Mutations in a minibinder against a YiiD C-terminal domain-containing protein

The target was a YiiD C-terminal domain-containing protein from Gammaproteobacteria.

Target sequence: MNTAATLQQTIHSRIPLSRAMGFTIVTLDDEHIHASAPLEPNLNIHGTAFAGSLYAVATLTAWALAYHWLERLPFATELVLGRADIRYRQPVQGELHCRLQPEAETRTRFLQAVEQQGRGQLTLAVGINEAAIWQGRLVALQREQPA

Starting binder sequence: NSEAEEGAKSFLAFVIIAQVLAERFAALGGLDELKNTQAIAAALARNGLEDAWFILEKSETKDGDEKGEVSFKLSDESEEEYEMSVTFKQQ

Modelled complex:
């Protein structure tokens, strides 16, 4: 099973809402993630995507990429979202698509901080169908002793 | 009370708040701190988050768009405080 499919299954298991909304990782590598969700389970009464679903898929997209980076560290970490901001510019009338491609330096600095200091902070921005933008701050913490 | 349960509850709270603000903005033609606070509280309670404590403040971006800023805790006794903002394009 490839890395994207394994991570998607982990998210669905830990966050049942993600399964209900149909959260799907379309592509994933160290530099980029593209996630999607179908419109149908995420419809509002106006025939466009629920604002909450747009937020949820964007948050999961950012979390997934950061989690993917952290999995390669030689110790367990805890990943927490401390702040999130979303700007809705226009409705989404089709499939939900979230894209995130941070600079490579962002990943390197984050992982170095976590590996060397046991703690790192990360700000990521997710584009949502060119209709909204999400920005959040995530914090990774090295866990004490193995779980 | 596990870390996974805490994360699931905070994620749900974020989603509910974003959804309520968007629905109320569409219905009212703008943000209203009192009415939106009442709607958020009701929605959180319906979803098992009745202990949550939150503050909603209305503001405006540099471009004149309306912005709702929310901070919340999953309970009054929780030390973990979460923050979010939601910005709507003004028409």
């Amino acid at each position: 099973m490839n890395t994207a499919a394994t991570l998607q299954q982990t998210i669905h298991s830990r966050i049942p809402l993600s399964r209900a909304m149909g959260f799907t990782i379309v592509t994933l590598d160290d530099e980029h993630i593209h996630a999607s969700a179908p419109l149908e389970p995420n419809l509002n009464i106006h025939g466009t995507a629920f604002a909450g679903s747009l937020y949820a898929v964007a948050t999961l997209t950012a979390w997934a990429l950061a989690y993917h980076w952290l999995e390669r560290l030689p110790f367990a970490t805890e990943l927490v979202l401390g702040r999130a901001d979303i700007r809705y510019r226009q409705p989404v009338q089709g499939e939900l698509h979230c894209r995130l491609q941070p600079e490579a330096e962002t990943r390197t600095r984050f992982l170095q901080a976590v590996e060397q200091q046991g703690r790192g902070q990360l700000t990521l921005a997710v584009g949502i169908n060119e209709a909204a933008i999400w920005q959040g701050r995530l914090v990774a913490l090295q866990r004490e002793q193995p779980a | 009370n596990s870390e996974a349960e805490e994360g699931a509850k905070s994620f749900l709270a974020f989603v509910i708040i974003a959804q309520v603000l968007a629905e109320r903005f569409a219905a009212l033609g703008g943000l209203d701190e009192l009415k939106n606070t009442q709607a958020i509280a009701a929605a959180l309670a319906r979803n098992g988050l009745e202990d949550a404590w939150f503050i909603l403040e209305k503001s405006e971006t540099k471009d004149g768009d309306e912005k709702g800023e929310v901070s919340f805790k999953l309970s009054d006794e929780s030390e973990e405080e979460y923050e979010m903002s939601v910005t709507f394009k003004q028409q």

Every structure and binding outcome described here was predicted by computation, and none was measured.

Mutant 1. The starting design served as the first template, the design on which mutants were built and against which they were judged. D63E lengthened an acidic side chain in a binder loop that had no steady contact with the target. The mutant came out far behind in the prediction and was dropped. It could not be placed on the target with confidence, a loss that the contacts did not explain.

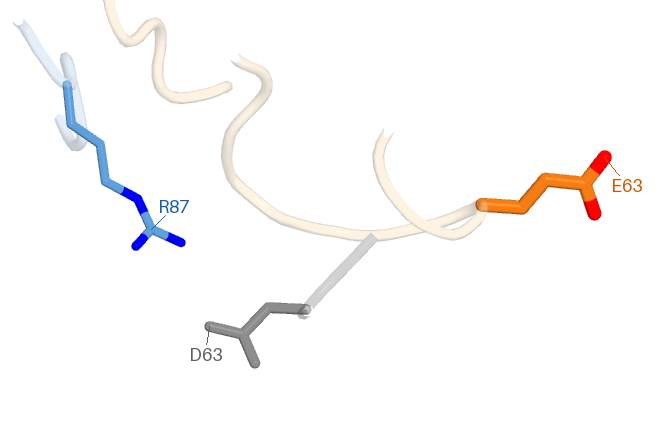
D63E laid onto the template's pose near target R87, with the old side chain in gray, the new one in orange and target residues in blue. Throughout, dashed lines are the polar contacts of just the one model drawn; some don't hold up in repeat predictions, and the text doesn't count them.

Mutant 2. F11L changed a phenylalanine in the binder's first helix that lay against target I15, L17, A56, T59 and L60. This mutant underperformed in silico and was discarded. Its binding mode was uncertain. Leucine is hydrophobic too, but probably could not cover this largely nonpolar patch as the broad aromatic ring had.

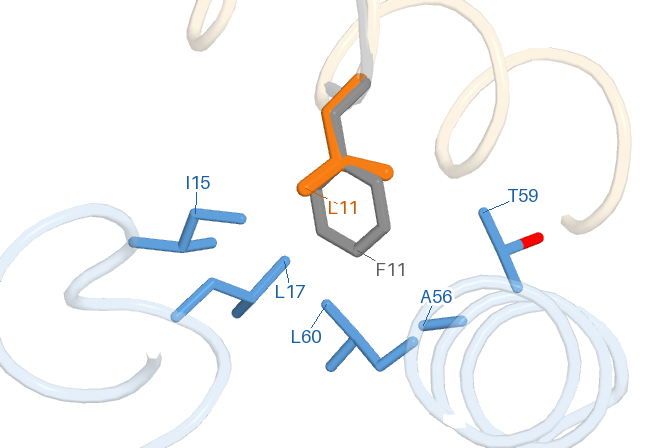
F11L laid onto the template's pose, with target I15, L17, A56, T59 and L60.

Mutant 3. K89W altered the loop after the binder's third strand, where the lysine formed a main-chain hydrogen bond with target Y88. The mutant came out ahead in the prediction and became the template. Tryptophan kept that bond and rested against target R87 and R89, while binder A22 gained contact with target Y88. An indole ring can lie along arginine side chains, and exchanging a positive charge for it plausibly suited this basic stretch.

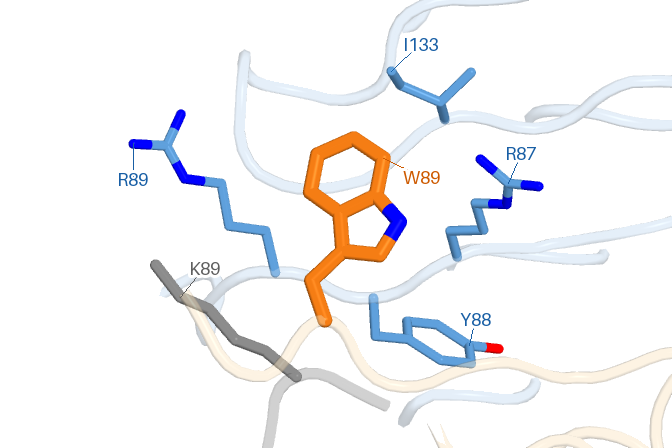
K89W with target R87, Y88, R89 and I133.

Mutant 4. F14R replaced a phenylalanine in the first helix that touched target Y55 and L81. It outperformed the template in silico and was carried forward. The arginine preserved both contacts and added hydrogen bonds to the main chain of target L81 and G82. Binder E69 gained a salt bridge to target R83 and binder M84 met target Y55, although binder E83 lost its main-chain bond to target G82. Arginine probably fitted because its stem could pack while its tip bonded to the target's strand.

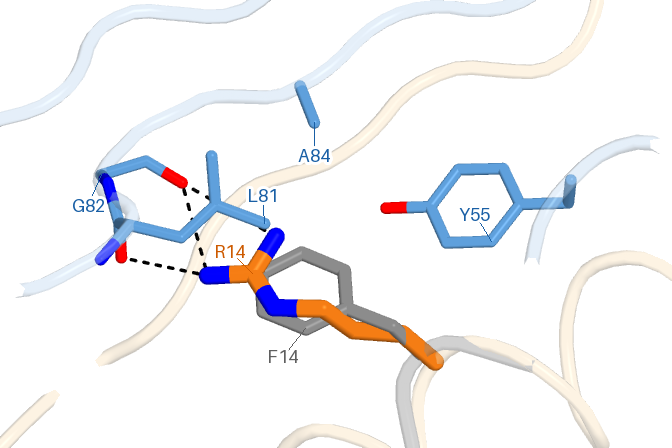
F14R with target Y55, L81, G82 and A84.

Mutant 5. F11I, A22V, E83L and F88Y were made together. In the first helix, F11 covered the patch around target L17 and L60, and A22 grazed target A51 and Y88. In the third strand, E83 formed a salt bridge with target R83, and F88 leaned on target Y88. The combination fell far behind in the prediction and was set aside. V22 made fuller contact, but I11 only brushed the patch, L83 lost the salt bridge, and the new tyrosine hardly reached target Y88. Poor filling at position 11 would agree with mutant 2, though no single mutation could be blamed.

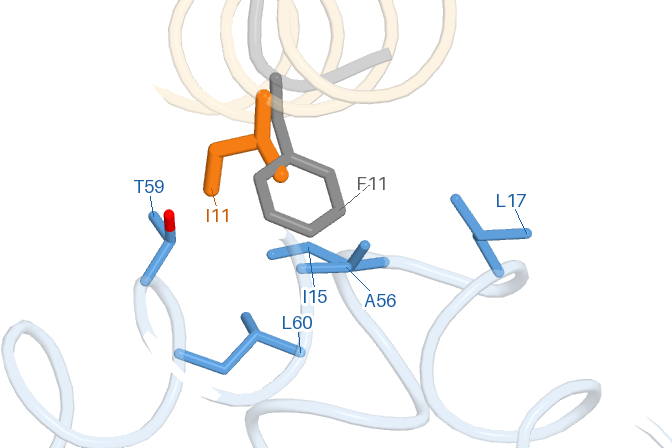
F11I with target I15, L17, A56, T59 and L60.

Mutant 6. A4D put an acid near the start of the first helix, where alanine had no lasting contact with the target. The mutant drew level with the template in silico and was not kept. The aspartate only skimmed target R14, apparently too loosely for the opposite charges to matter.

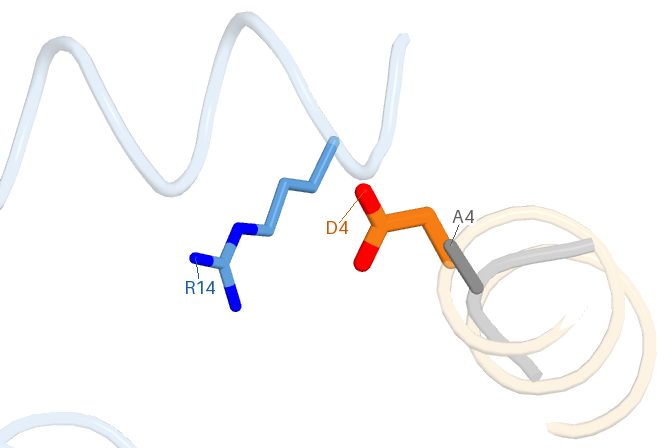
A4D with target R14.

Mutant 7. L34A trimmed a leucine in the binder's second helix that made no steady contact with the target. The prediction put this mutant ahead, and it became the template. The alanine made no such contact either, so the interface offered no explanation. An effect on the binder's own fold was possible.

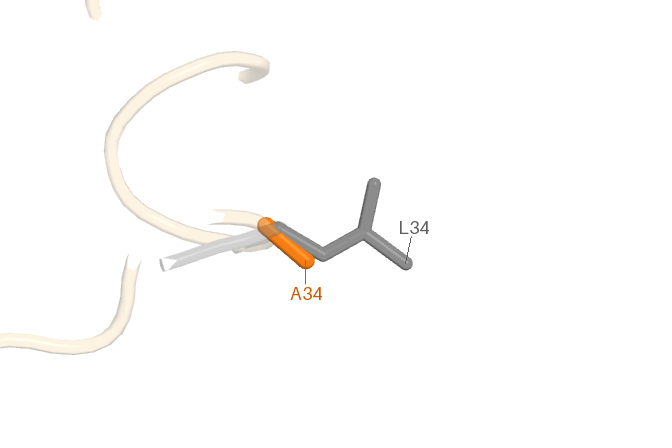
L34A, with no target residue close enough to be drawn.

Mutant 8. S85T added a methyl group in the third strand. The serine paired through its main chain with target A84 and I86, and both touched and hydrogen-bonded to target D85. The mutant underperformed in silico, and the template stood. Threonine retained all these interactions, while the salt bridge from binder E69 to target R83 disappeared. The local contacts gave no clear reason for the decline.

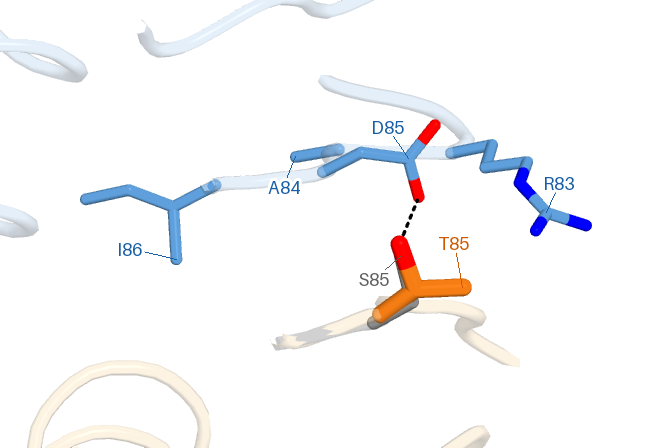
S85T with target R83, A84, D85 and I86.

Mutant 9. Q19N shortened an amide side chain in the first helix that touched target F50 and hydrogen-bonded to the main chain of target A51 and G52. The prediction was essentially unchanged, and glutamine stayed. Asparagine made the same hydrogen bonds and packed against G52 instead of F50, which suggested that the amide mattered more than its exact reach.

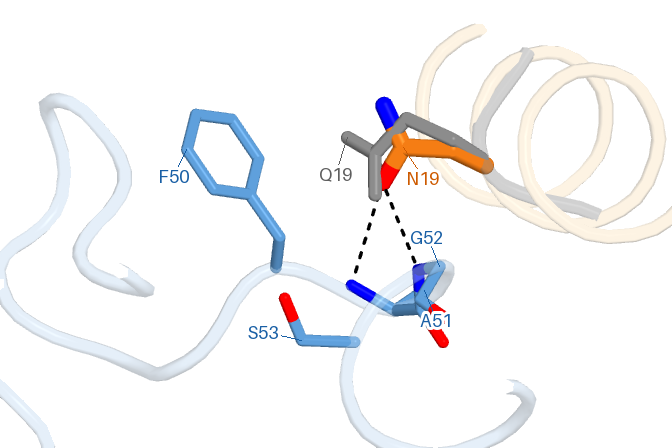
Q19N with target F50, A51, G52 and S53.

Mutant 10. A8Q extended a residue of the first helix that had only glancing contact with target R14. It came out even in the prediction and was not adopted. The glutamine lay against target R14 and hydrogen-bonded to its main chain, while binder V15 lost contact with target L17. The gain and loss may have offset each other.

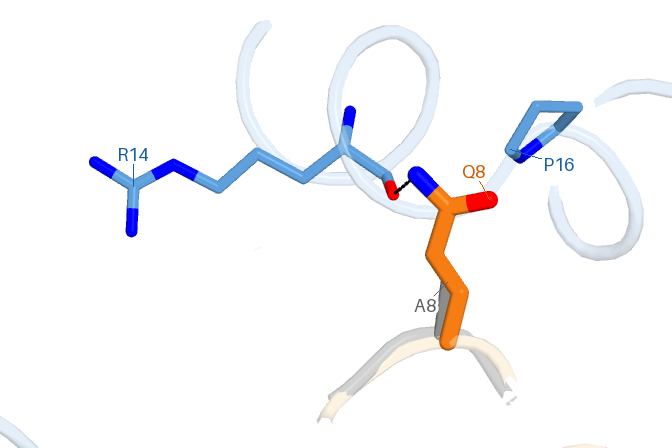
A8Q with target R14 and P16.

Mutant 11. A4D was tried again, now on the template containing L34A, in which A4 still had no steady partner on the target. In silico it performed about as well as the template, which was retained. The aspartate sat against target R14 but formed no salt bridge, and proximity alone seemed to add little.

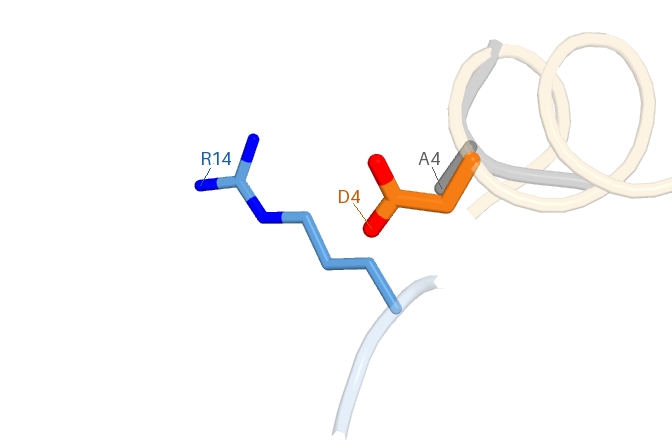
A4D with target R14.

Mutant 12. A13V enlarged an alanine in the first helix that had no steady target contact. The mutant finished neither ahead nor behind in the prediction and was left aside. Valine did not engage the target either, so the extra bulk presumably lay outside the interface.

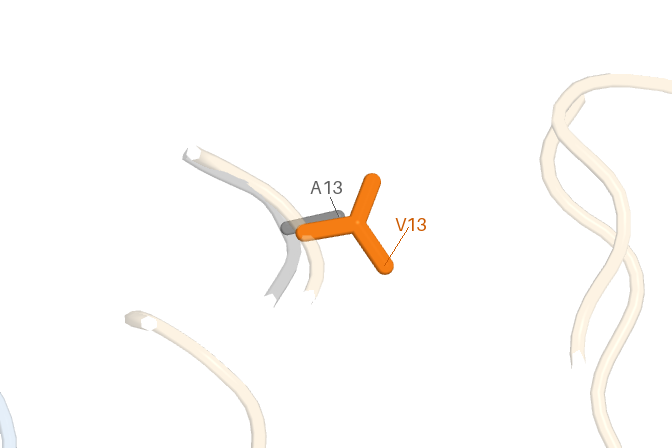
A13V, with no target residue close enough to be drawn.

Mutant 13. A18G removed the methyl group with which the first helix rested on target Y55. The mutant underperformed by a wide margin in silico and was rejected. Glycine scarcely touched Y55, and the binder shifted. Binder F11 left target A56 and met W63, binder R14 came off target Y55, and binder E3 lost its salt bridge to target R143 and approached the like-charged target E144. The methyl probably helped to seat the helix, which flexible glycine may also have destabilized.

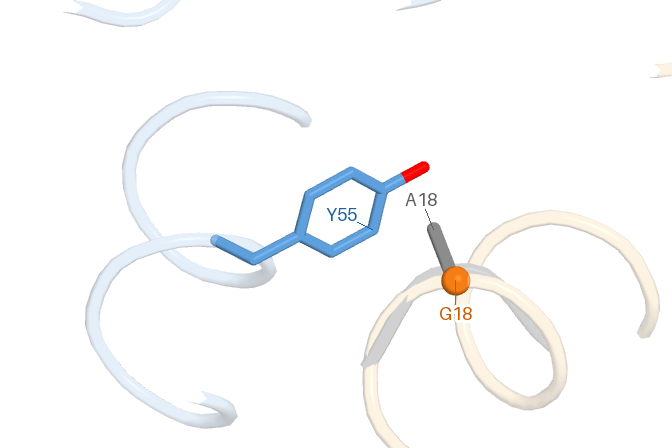
A18G with target Y55, the old binder laid onto the new pose.

Mutant 14. A52V changed a binder loop residue without any steady contact with the target. The prediction showed no real difference, and alanine remained. Valine likewise found no partner, consistent with a tolerant position outside the binding surface.

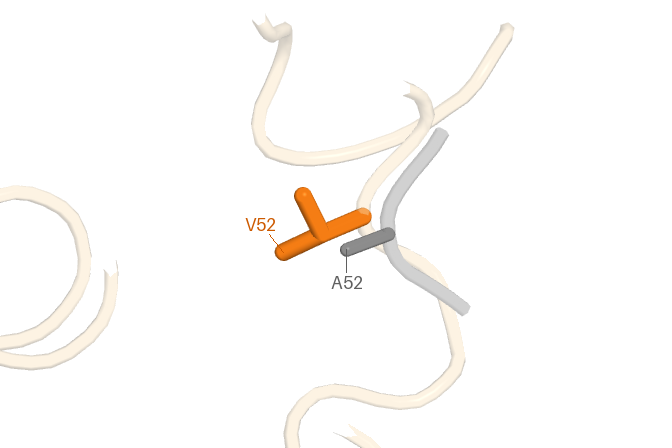
A52V, with no target residue close enough to be drawn.

Mutant 15. V86M altered a valine in the third strand that nestled against target I86 and Y88. This mutant came out far behind in the prediction and went no further. Methionine touched the same residues, and binder R14 even gained a hydrogen bond to target Y55, so lost contacts were not the explanation. Compact, branched valine favors strand geometry and may have fitted the space better than a long, flexible chain.

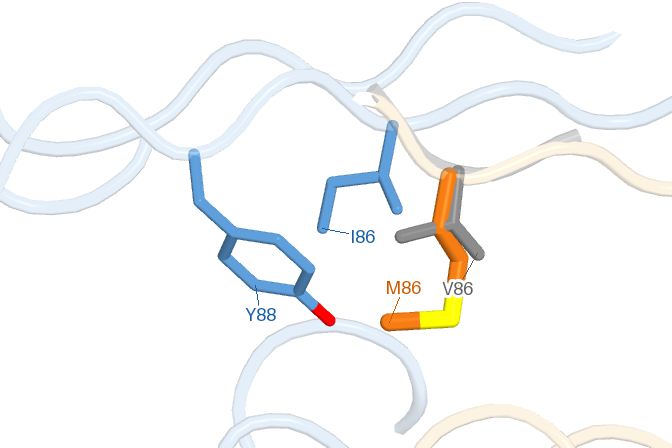
V86M with target I86 and Y88.

Mutant 16. A4D, K58L, S85T and W89P were combined. Neither A4 in the first helix nor K58 in the first strand had steady target contact. S85 bonded to target A84, D85 and I86, while W89 bonded to the main chain of target Y88 and lay against target R89. Together the mutations outperformed the template in silico, and all were carried forward. D4 now formed a salt bridge with target R14, L58 remained out of contact, and T85 kept the serine's interactions. P89, lacking an amide hydrogen, gave up the main-chain bond but packed against target Y88 and R89. Binder A22 also settled against target Y88, and the bridge from binder E69 to target R83 was lost. Alone, A4D had been neutral and S85T unfavorable, so the gain may have come from the other mutations or from the combination.

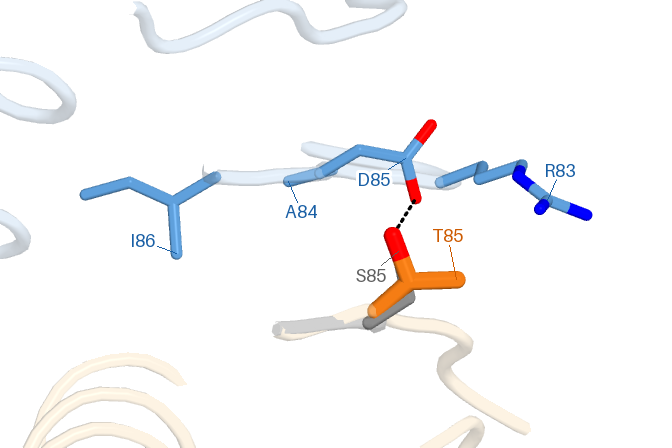
S85T with target R83, A84, D85 and I86.

Mutant 17. V15T introduced a hydroxyl group where the first helix met target L17, G52 and A56. The mutant matched the template in silico and was not taken up. Threonine is shaped much like valine and kept the same contacts, suggesting that the site tolerated some polarity if the shape was preserved.

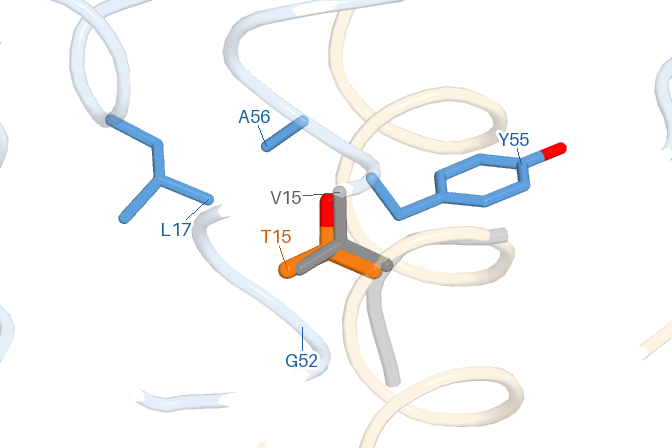
V15T with target L17, G52, Y55 and A56.

Mutant 18. R14D, Q19N, D65L and Y82H were made at once. In the first helix, binder R14 engaged target Y55, L81 and G82, and Q19 engaged target F50, A51 and G52. D65 in the second strand formed a salt bridge with target R87, and Y82 in the third grazed target L81. The prediction placed the mutant far behind, and it was abandoned. D14 hydrogen-bonded to target Y55 but no longer reached L81 or G82. N19 lost the bond to target A51 and L65 lost the salt bridge, though H82 bonded to the main chain of target L81. Since Q19N alone had been neutral, the losses at positions 14 and 65 were plausible causes, but neither was isolated.

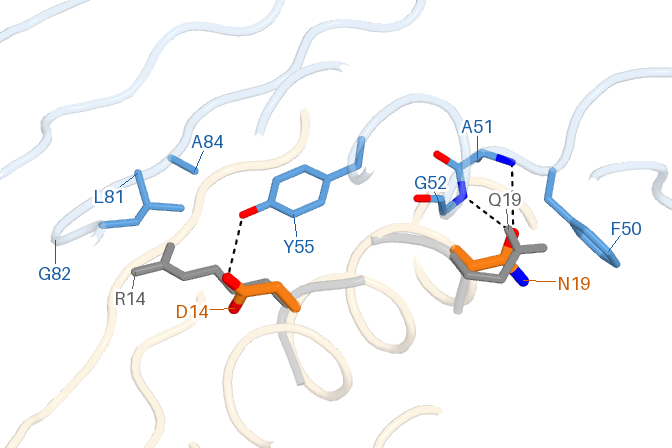
Q19N and R14D with target F50, A51, G52, Y55, L81, G82 and A84.

Mutant 19. V86D placed a charge in the third strand, where valine contacted target I86 and Y88. The mutant underperformed severely in silico and was not retained. No reliable placement on the target emerged. Aspartate is a poor strand former and is costly to bury among nonpolar groups, so, like methionine, it probably could not reproduce the fit of valine.

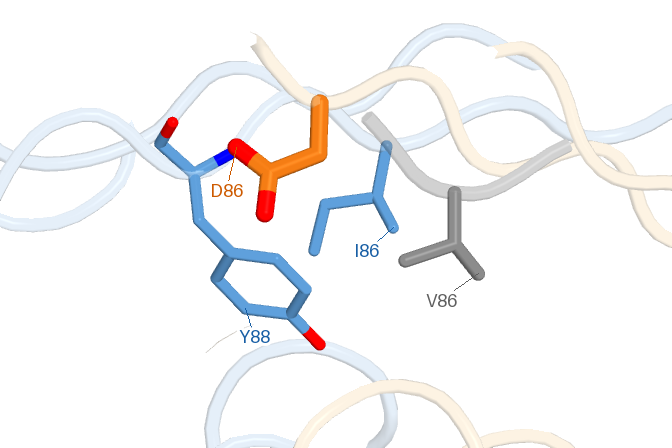
V86D laid onto the template's pose, with target I86 and Y88.

The best design was mutant 16, which differed from the start by A4D, F14R, L34A, K58L, S85T and K89P. It came out far ahead of the starting design in the prediction, with a confidently modelled interface.

Final binder sequence: NSEDEEGAKSFLARVIIAQVLAERFAALGGLDEAKNTQAIAAALARNGLEDAWFILELSETKDGDEKGEVSFKLSDESEEEYEMTVTFPQQ

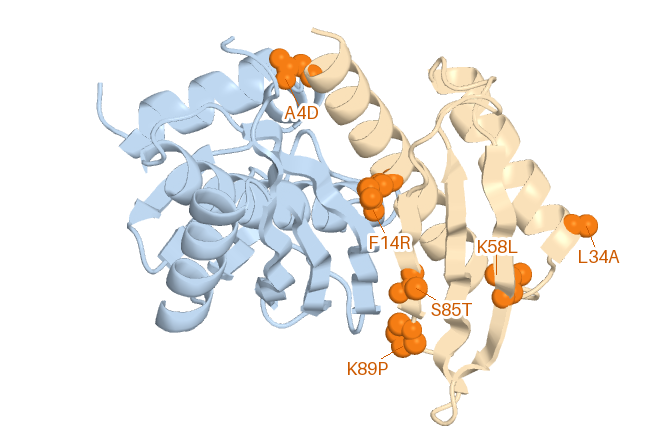
The final complex, with the target in pale blue, the binder in pale orange and the side chains that differ from the start as orange spheres.

For this target, the predictions favored a helix laid across the surface around target L17, Y55 and A56, together with a strand paired to target A84 through Y88. On the binder's helix, they preferred phenylalanine at 11 for the nonpolar patch, arginine at 14 to reach the main chain of target L81 and G82, and alanine at 18 against target Y55. Position 15 accepted valine or threonine, and position 19 accepted either amide for bonding to target A51 and G52.

On the binder's strand, the predictions favored valine at 86 against target I86 and Y88, with phenylalanine retained at 88. The leading designs had a ring at 89 beside target R89, either tryptophan or, among other mutations, proline. Binder E3, D4, D65 and E83 formed modelled salt bridges with target R143, R14, R87 and R83 respectively, although none was shown to help by itself.

The predictions argued against an aliphatic residue at 11, glycine at 18, and methionine or aspartate at 86. They also disfavored threonine at 85 as a lone mutation, and preferred aspartate to glutamate at 63 and alanine to leucine at 34, for reasons the interface did not reveal.